Mutating a minibinder against THAP domain containing protein 4

The target is THAP domain containing protein 4, from Cyclophyllidea.

Target sequence: MADVHESMKRLSFLIGRWHGTGLGLLPHGPSFKYEEDLVIENIGQPNFAYSATSLIDGVTRHRESGFVKCHEGSQVLFCLADNLGTCSILLGTMETESKSTKIFLTSDSITRSPFNREPRVVEVVRDYKYDGEKLHLVVRLSTTRNSELSDHLQITYERKLN

Starting binder sequence: DEDEVDDLALLLALFFGFDFDDNYDAVKKAAKKIMKKAKKKKDGILSSEELNEFFDAYESYYGADARKR

Backbone model:
Amino acid sequence: MADVHESMKRLSFLIGRWHGTGLGLLPHGPSFKYEEDLVIENIGQPNFAYSATSLIDGVTRHRESGFVKCHEGSQVLFCLADNLGTCSILLGTMETESKSTKIFLTSDSITRSPFNREPRVVEVVRDYKYDGEKLHLVVRLSTTRNSELSDHLQITYERKLN
Amino acid sequence: DEDEVDDLALLLALFFGFDFDDNYDAVKKAAKKIMKKAKKKKDGILSSEELNEFFDAYESYYGADARKR
């Protein structure tokens, strides 16, 4: 097993396979439940490989993949592409207190396929909290249709058995 | 109302990767029906069956998309 790169050691808690049940949220309407598998892998480099698969009734409905990086001990970057033709750079900071770690990311850039129709995502915020056992995520976004940043999804991941 | 139906369709499009055009009447009718059912529910959470009805309407209108199978 390759050692975790020194720059990534503070993010070692992310490594593994995770499963969660989450909610997709509307500002003015019903919500929906979904399942998600999250895989974060150490590859022996100053980054981790990232993959997330969202499912409804066991059918894949959304995928995103990319890499997680960490700089200067606490600057965190997610570089992601999804199955919709959107590529994102999410940048922010990590804070660790005792057994708890928070990662707060905002979109630095969002680029989408020229073939995608409206609406377009304008801003994304990802708010991660690791409580020492579970990984909690709230995603907020704004779009060209709804310019106010609002909760888009929330999910709690539990580590899967190997 | 029609704005809420459009909002549901757009949320599902953003989350599940659907493209819309202005002439998706069948998809909008499905979303309206599903929104109406969901508002009668105690907690306002769509079932997987209701979501699959939406997905089926979309696929029927725009043709099959193998990435979901």

However plausible they look, all the structures and binding effects below are computed, not measured.

Q: Might the binder variant carrying D7S and F55W be expected to bind more poorly than the starting design?

A: Yes, poorer binding is expected. In the starting binder, Asp7 on helix 1 forms a salt bridge with target Arg145, and Phe55 on helix 3 rests against target Arg61. Serine gives up the charge and tryptophan needs more room, but the variant cannot be placed reliably on the target, so neither mutation can be singled out. The starting design remains the parent sequence, the best so far.

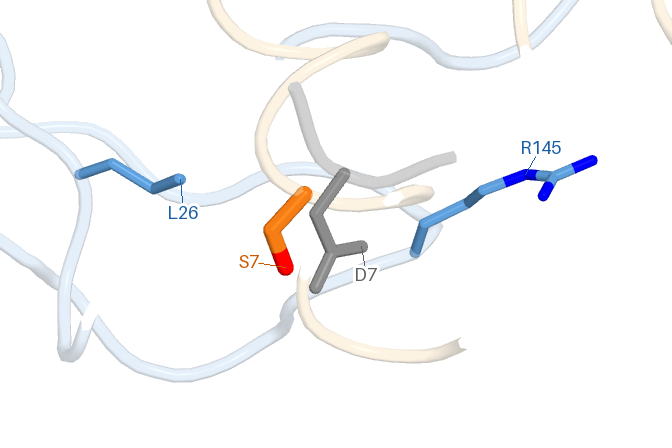
D7S near target Leu26 and Arg145, with the old side chain in gray, the new one in orange and target residues in blue. Throughout, dashed lines are the polar contacts of just the one model drawn; the discussion ignores those that don't recur across predictions.

Q: Describe the change in predicted affinity resulting from L11H together with Y24R.

A: Predicted affinity rises. On binder helix 1, Leu11 lay against target Leu26 and Phe32, whereas His11 meets target Pro27. Binder Asp7 gains contact with Pro27 and a hydrogen bond to target His28, and binder Asp3 gains a backbone hydrogen bond to target Arg145, though binder Asn52 loses its bond to target Asp57. On helix 2, Tyr24 had no lasting contact, and Arg24 sits near target Arg117, an unpromising pairing of positive charges. Better seating of helix 1 may explain the gain, but neither mutation is tested alone. Both enter the parent sequence.

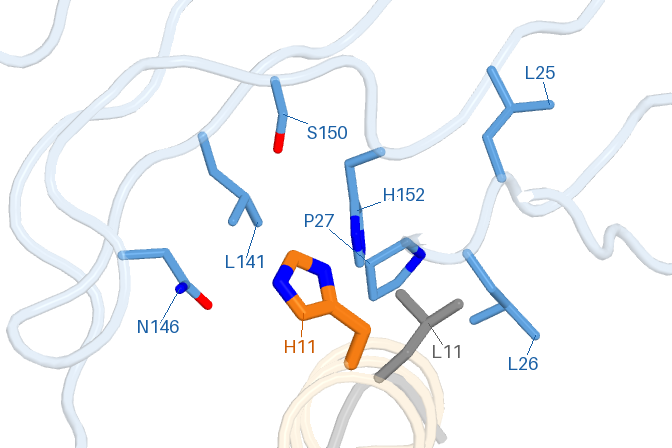
L11H with target residues including Leu26, Pro27 and His152.

Q: Tell me if F18Y is predicted to compromise binding.

A: It isn't; predicted binding strengthens. Phe18, in the binder loop after helix 1, only grazes target Leu84, while Tyr18 grazes both Leu84 and target Arg61. A hydroxyl may be comfortable beside arginine, but such light contacts do not really explain the gain. F18Y is carried forward.

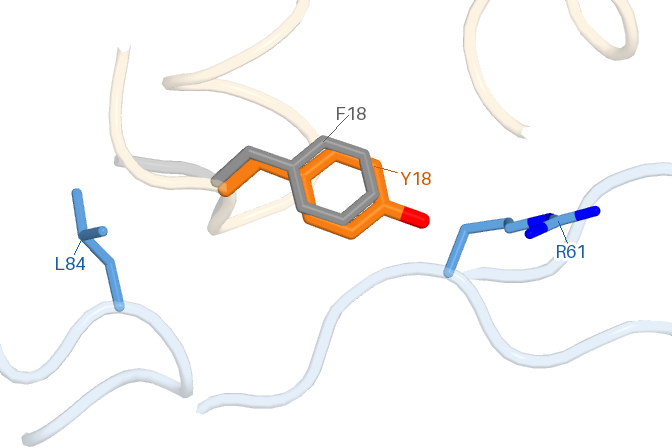
F18Y with target Arg61 and Leu84.

Q: I'd welcome your opinion on whether F16R pushes the binder's predicted affinity up or down.

A: Down, and by a long way. Phe16 on binder helix 1 nestles against target Phe32, Ile56 and Arg61, with a backbone hydrogen bond to target Asn83. Arg16 trades these for a hydrogen bond to the Arg61 backbone, and binder Asp7 loses target Pro27 and His28. A positive side chain probably suits neither the greasy surface nor the neighbouring arginine. The parent sequence stays.

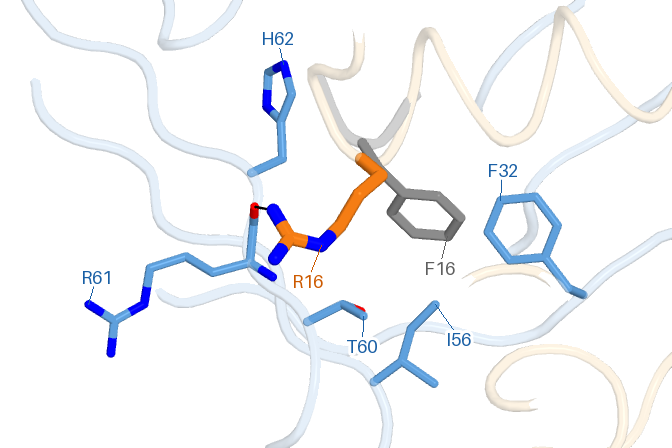
F16R with target residues including Phe32, Ile56 and Arg61.

Q: Characterise the modelled effect of L14E on binding to the target.

A: Strongly unfavourable: modelled binding suffers badly. Leu14 on binder helix 1 touches target Val121, and so does Glu14, but a carboxylate in that nonpolar setting probably sheds water without finding a compensating charge. Binder Tyr18 gains a hydrogen bond to target Arg61, while binder Asp3, Glu4 and Asp7 lose contacts with target Arg145, His28 and Pro27, respectively. Leucine is kept.

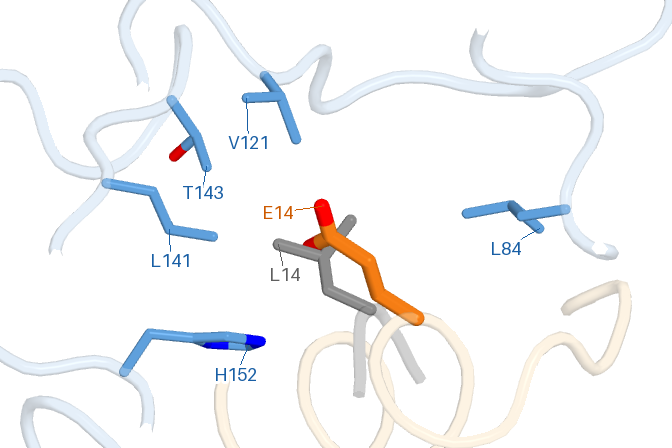
L14E with target residues including Leu84, Val121 and Leu141.

Q: If L46Y were adopted, would it be worth keeping for predicted binding?

A: No, predicted binding declines steeply. Leu46, in the loop before binder helix 3, hydrogen bonds to target Ser31, backbone to backbone. Tyr46 preserves that bond and adds contact with target Leu26, Pro30 and Phe32, while binder Ile45 shifts from target Lys33 to Ser31. The added contacts do not explain the decline, although the larger ring may crowd the loop. The mutation is dropped.

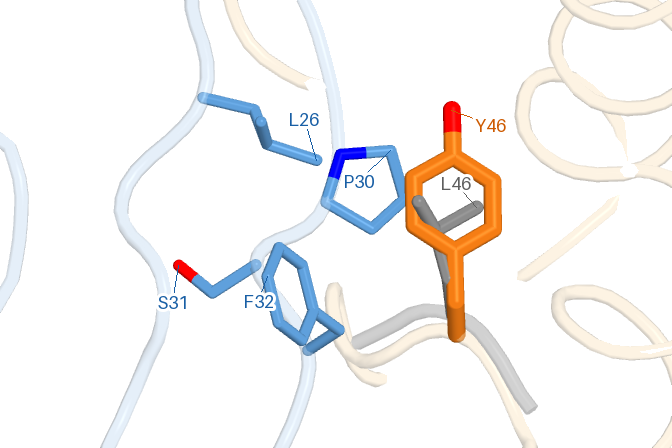
L46Y with target Leu26, Pro30, Ser31 and Phe32.

Q: Might the F16Q variant be expected to bind the target more poorly?

A: Yes, far poorer binding is expected. On binder helix 1, Gln16 keeps the contact with target Arg61 but loses those Phe16 made with target Phe32, Ile56 and Asn83. Binder Asp6 gains a salt bridge with target Arg145, while binder Asp7 lets go of target Pro27 and His28. Glutamine is neutral, so charge cannot be the whole difficulty here, and losing the nonpolar ring probably matters. Phe16 stays.

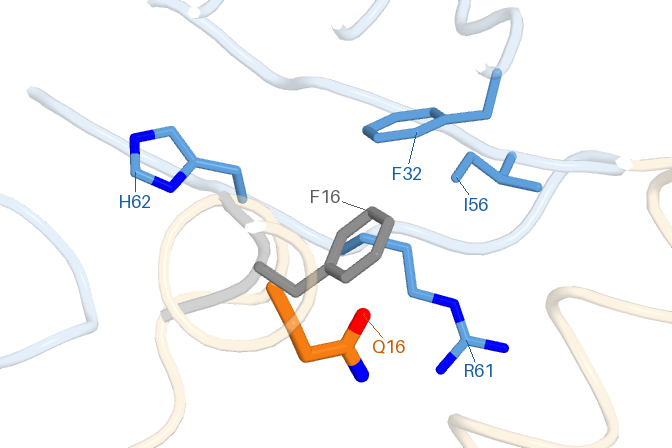
F16Q with target Phe32, Ile56, Arg61 and His62.

Q: Describe the change in predicted affinity resulting from L14G.

A: Predicted affinity falls sharply. Glycine removes the side chain with which binder Leu14 reached target Val121, and its flexibility tends to destabilise helices. Either effect could matter, but no dependable model of the complex emerges to show new contacts. The parent sequence is unchanged.

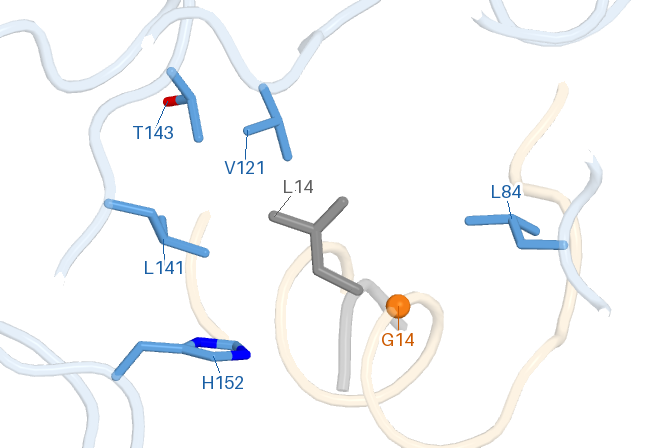
L14G with target residues including Val121, Leu141 and Thr143.

Q: Tell me if L14W combined with L51V is predicted to compromise binding.

A: Yes, predicted binding is severely compromised. In the parent sequence, Leu14 on helix 1 meets target Val121, and Leu51 on helix 3 meets target Phe32. Tryptophan may be too bulky for the first site, and valine too short for the second. The variant's position on the target is uncertain, and the blame cannot be divided. Both leucines remain.

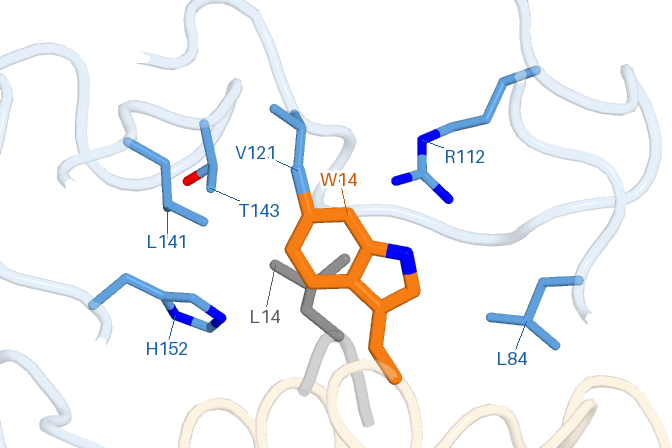
L14W with target residues including Leu84, Val121 and His152.

Q: Would you say L10H pushes the binder's predicted affinity up or down?

A: Down. Leu10 on binder helix 1 lies against target Pro119, Thr143 and Arg145, and His10 keeps Pro119 and Arg145 but loses Thr143. Binder Leu8 and Met35 gain contact with target Pro30, while the start of helix 1 loses contacts with target Pro27, His28 and Arg145. A flat, polar ring probably fits here less snugly than leucine, which is retained.

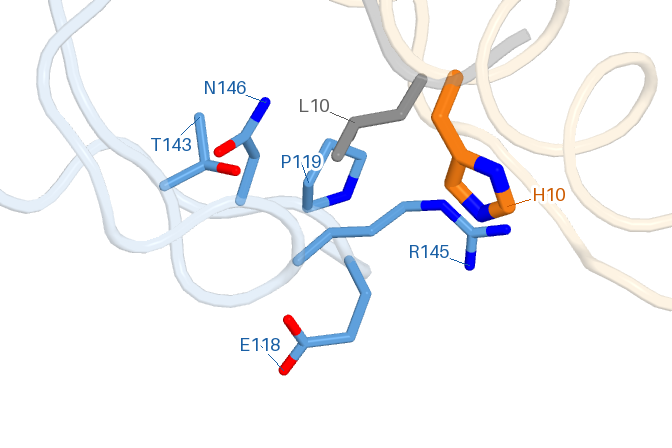
L10H with target residues including Pro119, Thr143 and Arg145.

Q: Characterise the modelled effect on binding of L10E together with F15R.

A: Very unfavourable: modelled binding is much weaker. On binder helix 1, Glu10 keeps leucine's contacts with target Pro119 and Arg145 and now hydrogen bonds to target Thr143. Phe15 was surrounded by target Gly24, Phe32, Tyr34, His152 and Leu153. Of these, Arg15 keeps only Leu153, instead forming a salt bridge with target Glu36 and hydrogen bonds to target Ser54 and His62. The polar bonds probably fail to repay the lost hydrophobic burial, though the mutations cannot be judged separately. Neither is kept.

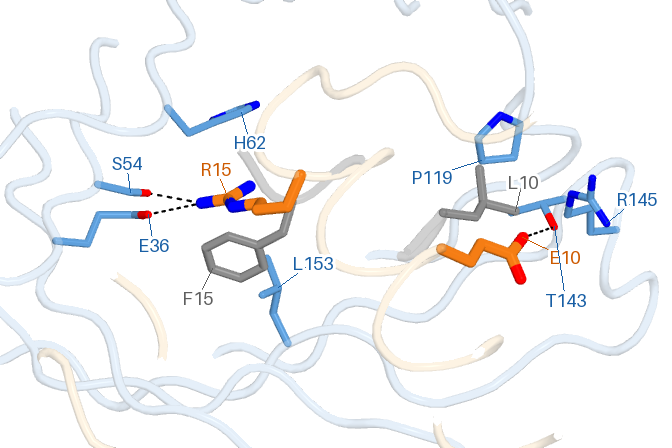
F15R and L10E with target residues including Glu36, Ser54, His62 and Thr143.

Q: If I45V were adopted, would it be worth keeping for predicted binding?

A: Yes, predicted binding improves with it. Ile45 sits in the binder loop that runs alongside target Ser31, and it leans on target Lys33. Val45 makes the same contact, so the contacts do not account for the gain. Valine is smaller but still branched near the backbone, which suits an extended chain. I45V joins the parent sequence.

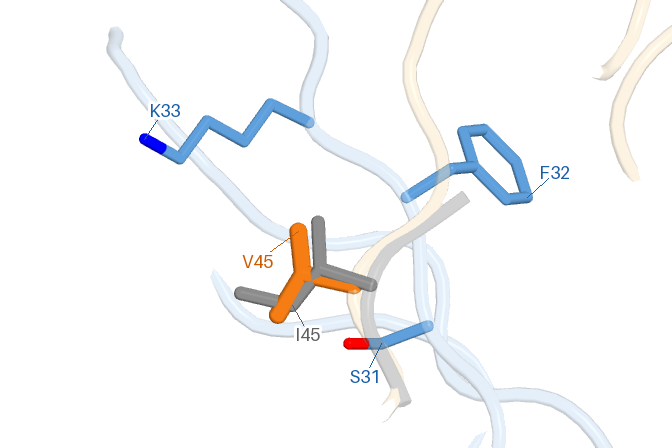
I45V with target Ser31, Phe32 and Lys33.

Q: Might the F15Q variant be expected to bind the target more poorly?

A: Yes, much poorer binding is expected. On binder helix 1, Gln15 still touches target Phe32 and hydrogen bonds to target His152, but it gives up the contacts Phe15 had with target Gly24, Tyr34 and Leu153. Binder Asp7 also loses target Pro27 and His28. Since this mutation comes alone, it is firmer evidence that the pocket prefers a large nonpolar ring to a hydrogen bonding partner. Phe15 stays.

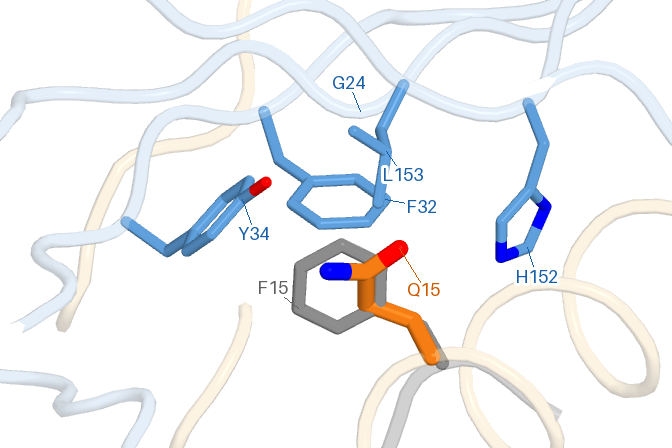
F15Q with target Gly24, Phe32, Tyr34, His152 and Leu153.

Q: Describe the change in predicted affinity resulting from F55M.

A: Predicted affinity drops a great deal. Like Phe55 on binder helix 3, Met55 rests against target Arg61. Binder Asn52 even gains a hydrogen bond to Arg61, and binder Leu46 gains contact with target Pro30, so the contacts leave the drop unexplained. Perhaps a rigid ring of this size supports the arginine, or the binder's own fold, better than a flexible chain. The mutation is discarded.

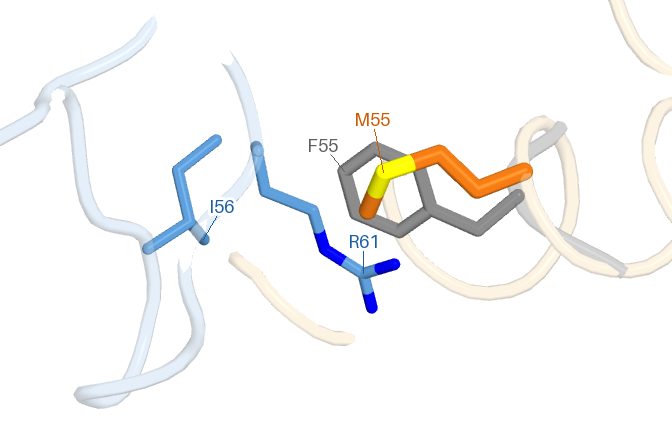
F55M with target Ile56 and Arg61.

Q: Tell me if F16Y is predicted to compromise binding.

A: Yes, predicted binding is badly compromised. Tyr16 on binder helix 1 touches and hydrogen bonds to target Arg61, but it loses Phe16's contacts with target Phe32, Ile56 and Asn83. Binder Glu4 and Asp7 also lose target His28. Arginine, glutamine and tyrosine all abandon Phe32 and Ile56, suggesting that this site rejects polar groups even on an aromatic ring. The parent sequence stands.

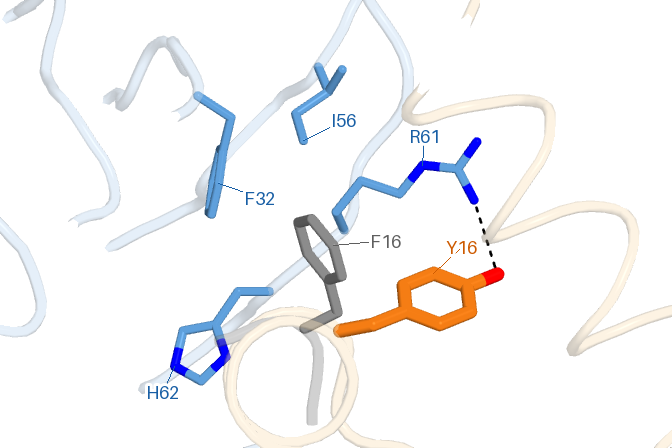
F16Y with target Phe32, Ile56, Arg61 and His62.

Q: In your opinion, does L10D push the binder's predicted affinity up or down?

A: Down, substantially. On binder helix 1, Asp10 keeps target Pro119 and forms a salt bridge with target Arg145, but it loses Leu10's contact with target Thr143. Binder Phe20 also parts from Pro119. As with histidine and glutamate, the likely cost is replacing a nonpolar surface with a polar one, and aspartate is also a poor helix former. Leu10 remains.

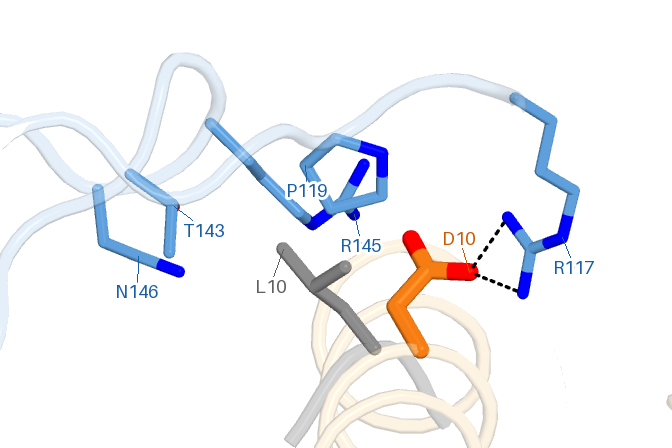
L10D with target residues including Pro119, Thr143 and Arg145.

Q: Characterise the modelled effect on binding of S48Q together with F55I.

A: Highly unfavourable: modelled binding suffers greatly. On binder helix 3, Gln48 touches target Asp57 as Ser48 did, while Ile55 only brushes target Arg61, against which Phe55 rested. Further away, binder Asp3, Asp7 and Leu10 lose interactions with target Arg145. The F55M result makes the missing ring a reasonable suspect, but S48Q may contribute. Neither mutation is adopted.

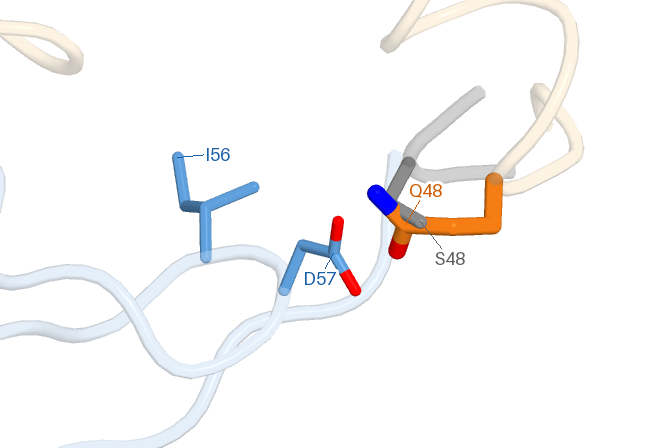
S48Q with target Ile56 and Asp57.

The best design overall carries L11H, F18Y, Y24R and I45V. It is predicted to bind far better than the starting design, and its interface is modelled with confidence.

Final binder sequence: DEDEVDDLALHLALFFGYDFDDNRDAVKKAAKKIMKKAKKKKDGVLSSEELNEFFDAYESYYGADARKR

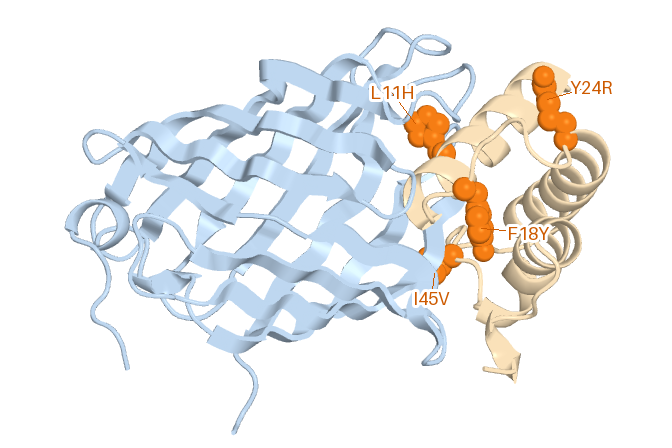
The final complex, with the target in pale blue, the binder in pale orange and the side chains that differ from the start as orange spheres.

The predictions favour a binder that presents a nonpolar face on helix 1. They call for phenylalanine at position 15, among target Phe32, Tyr34, His152 and Leu153, and at position 16, against target Phe32, Ile56 and Arg61. Leucine is preferred at position 10, by target Pro119 and Thr143, and at position 14, by target Val121. Helix 3 does best with Phe55 against target Arg61, and the loop alongside target Ser31 and Lys33 with Val45 and Leu46.

Around this core, the best model pairs binder Asp3 and Asp7 with target Arg145, binder Asp21 and Asp22 with target Arg117, and binder Glu59 with target Arg61, though none of these acids is tested alone. Tyrosine is favoured at binder position 18, and His11 and Arg24 are supported only as a pair.

The predictions argue against polar or charged side chains at binder positions 10, 14, 15 and 16, even when they add a hydrogen bond or salt bridge. They also disfavour glycine at 14, tyrosine at 46 and giving up the phenylalanine at 55.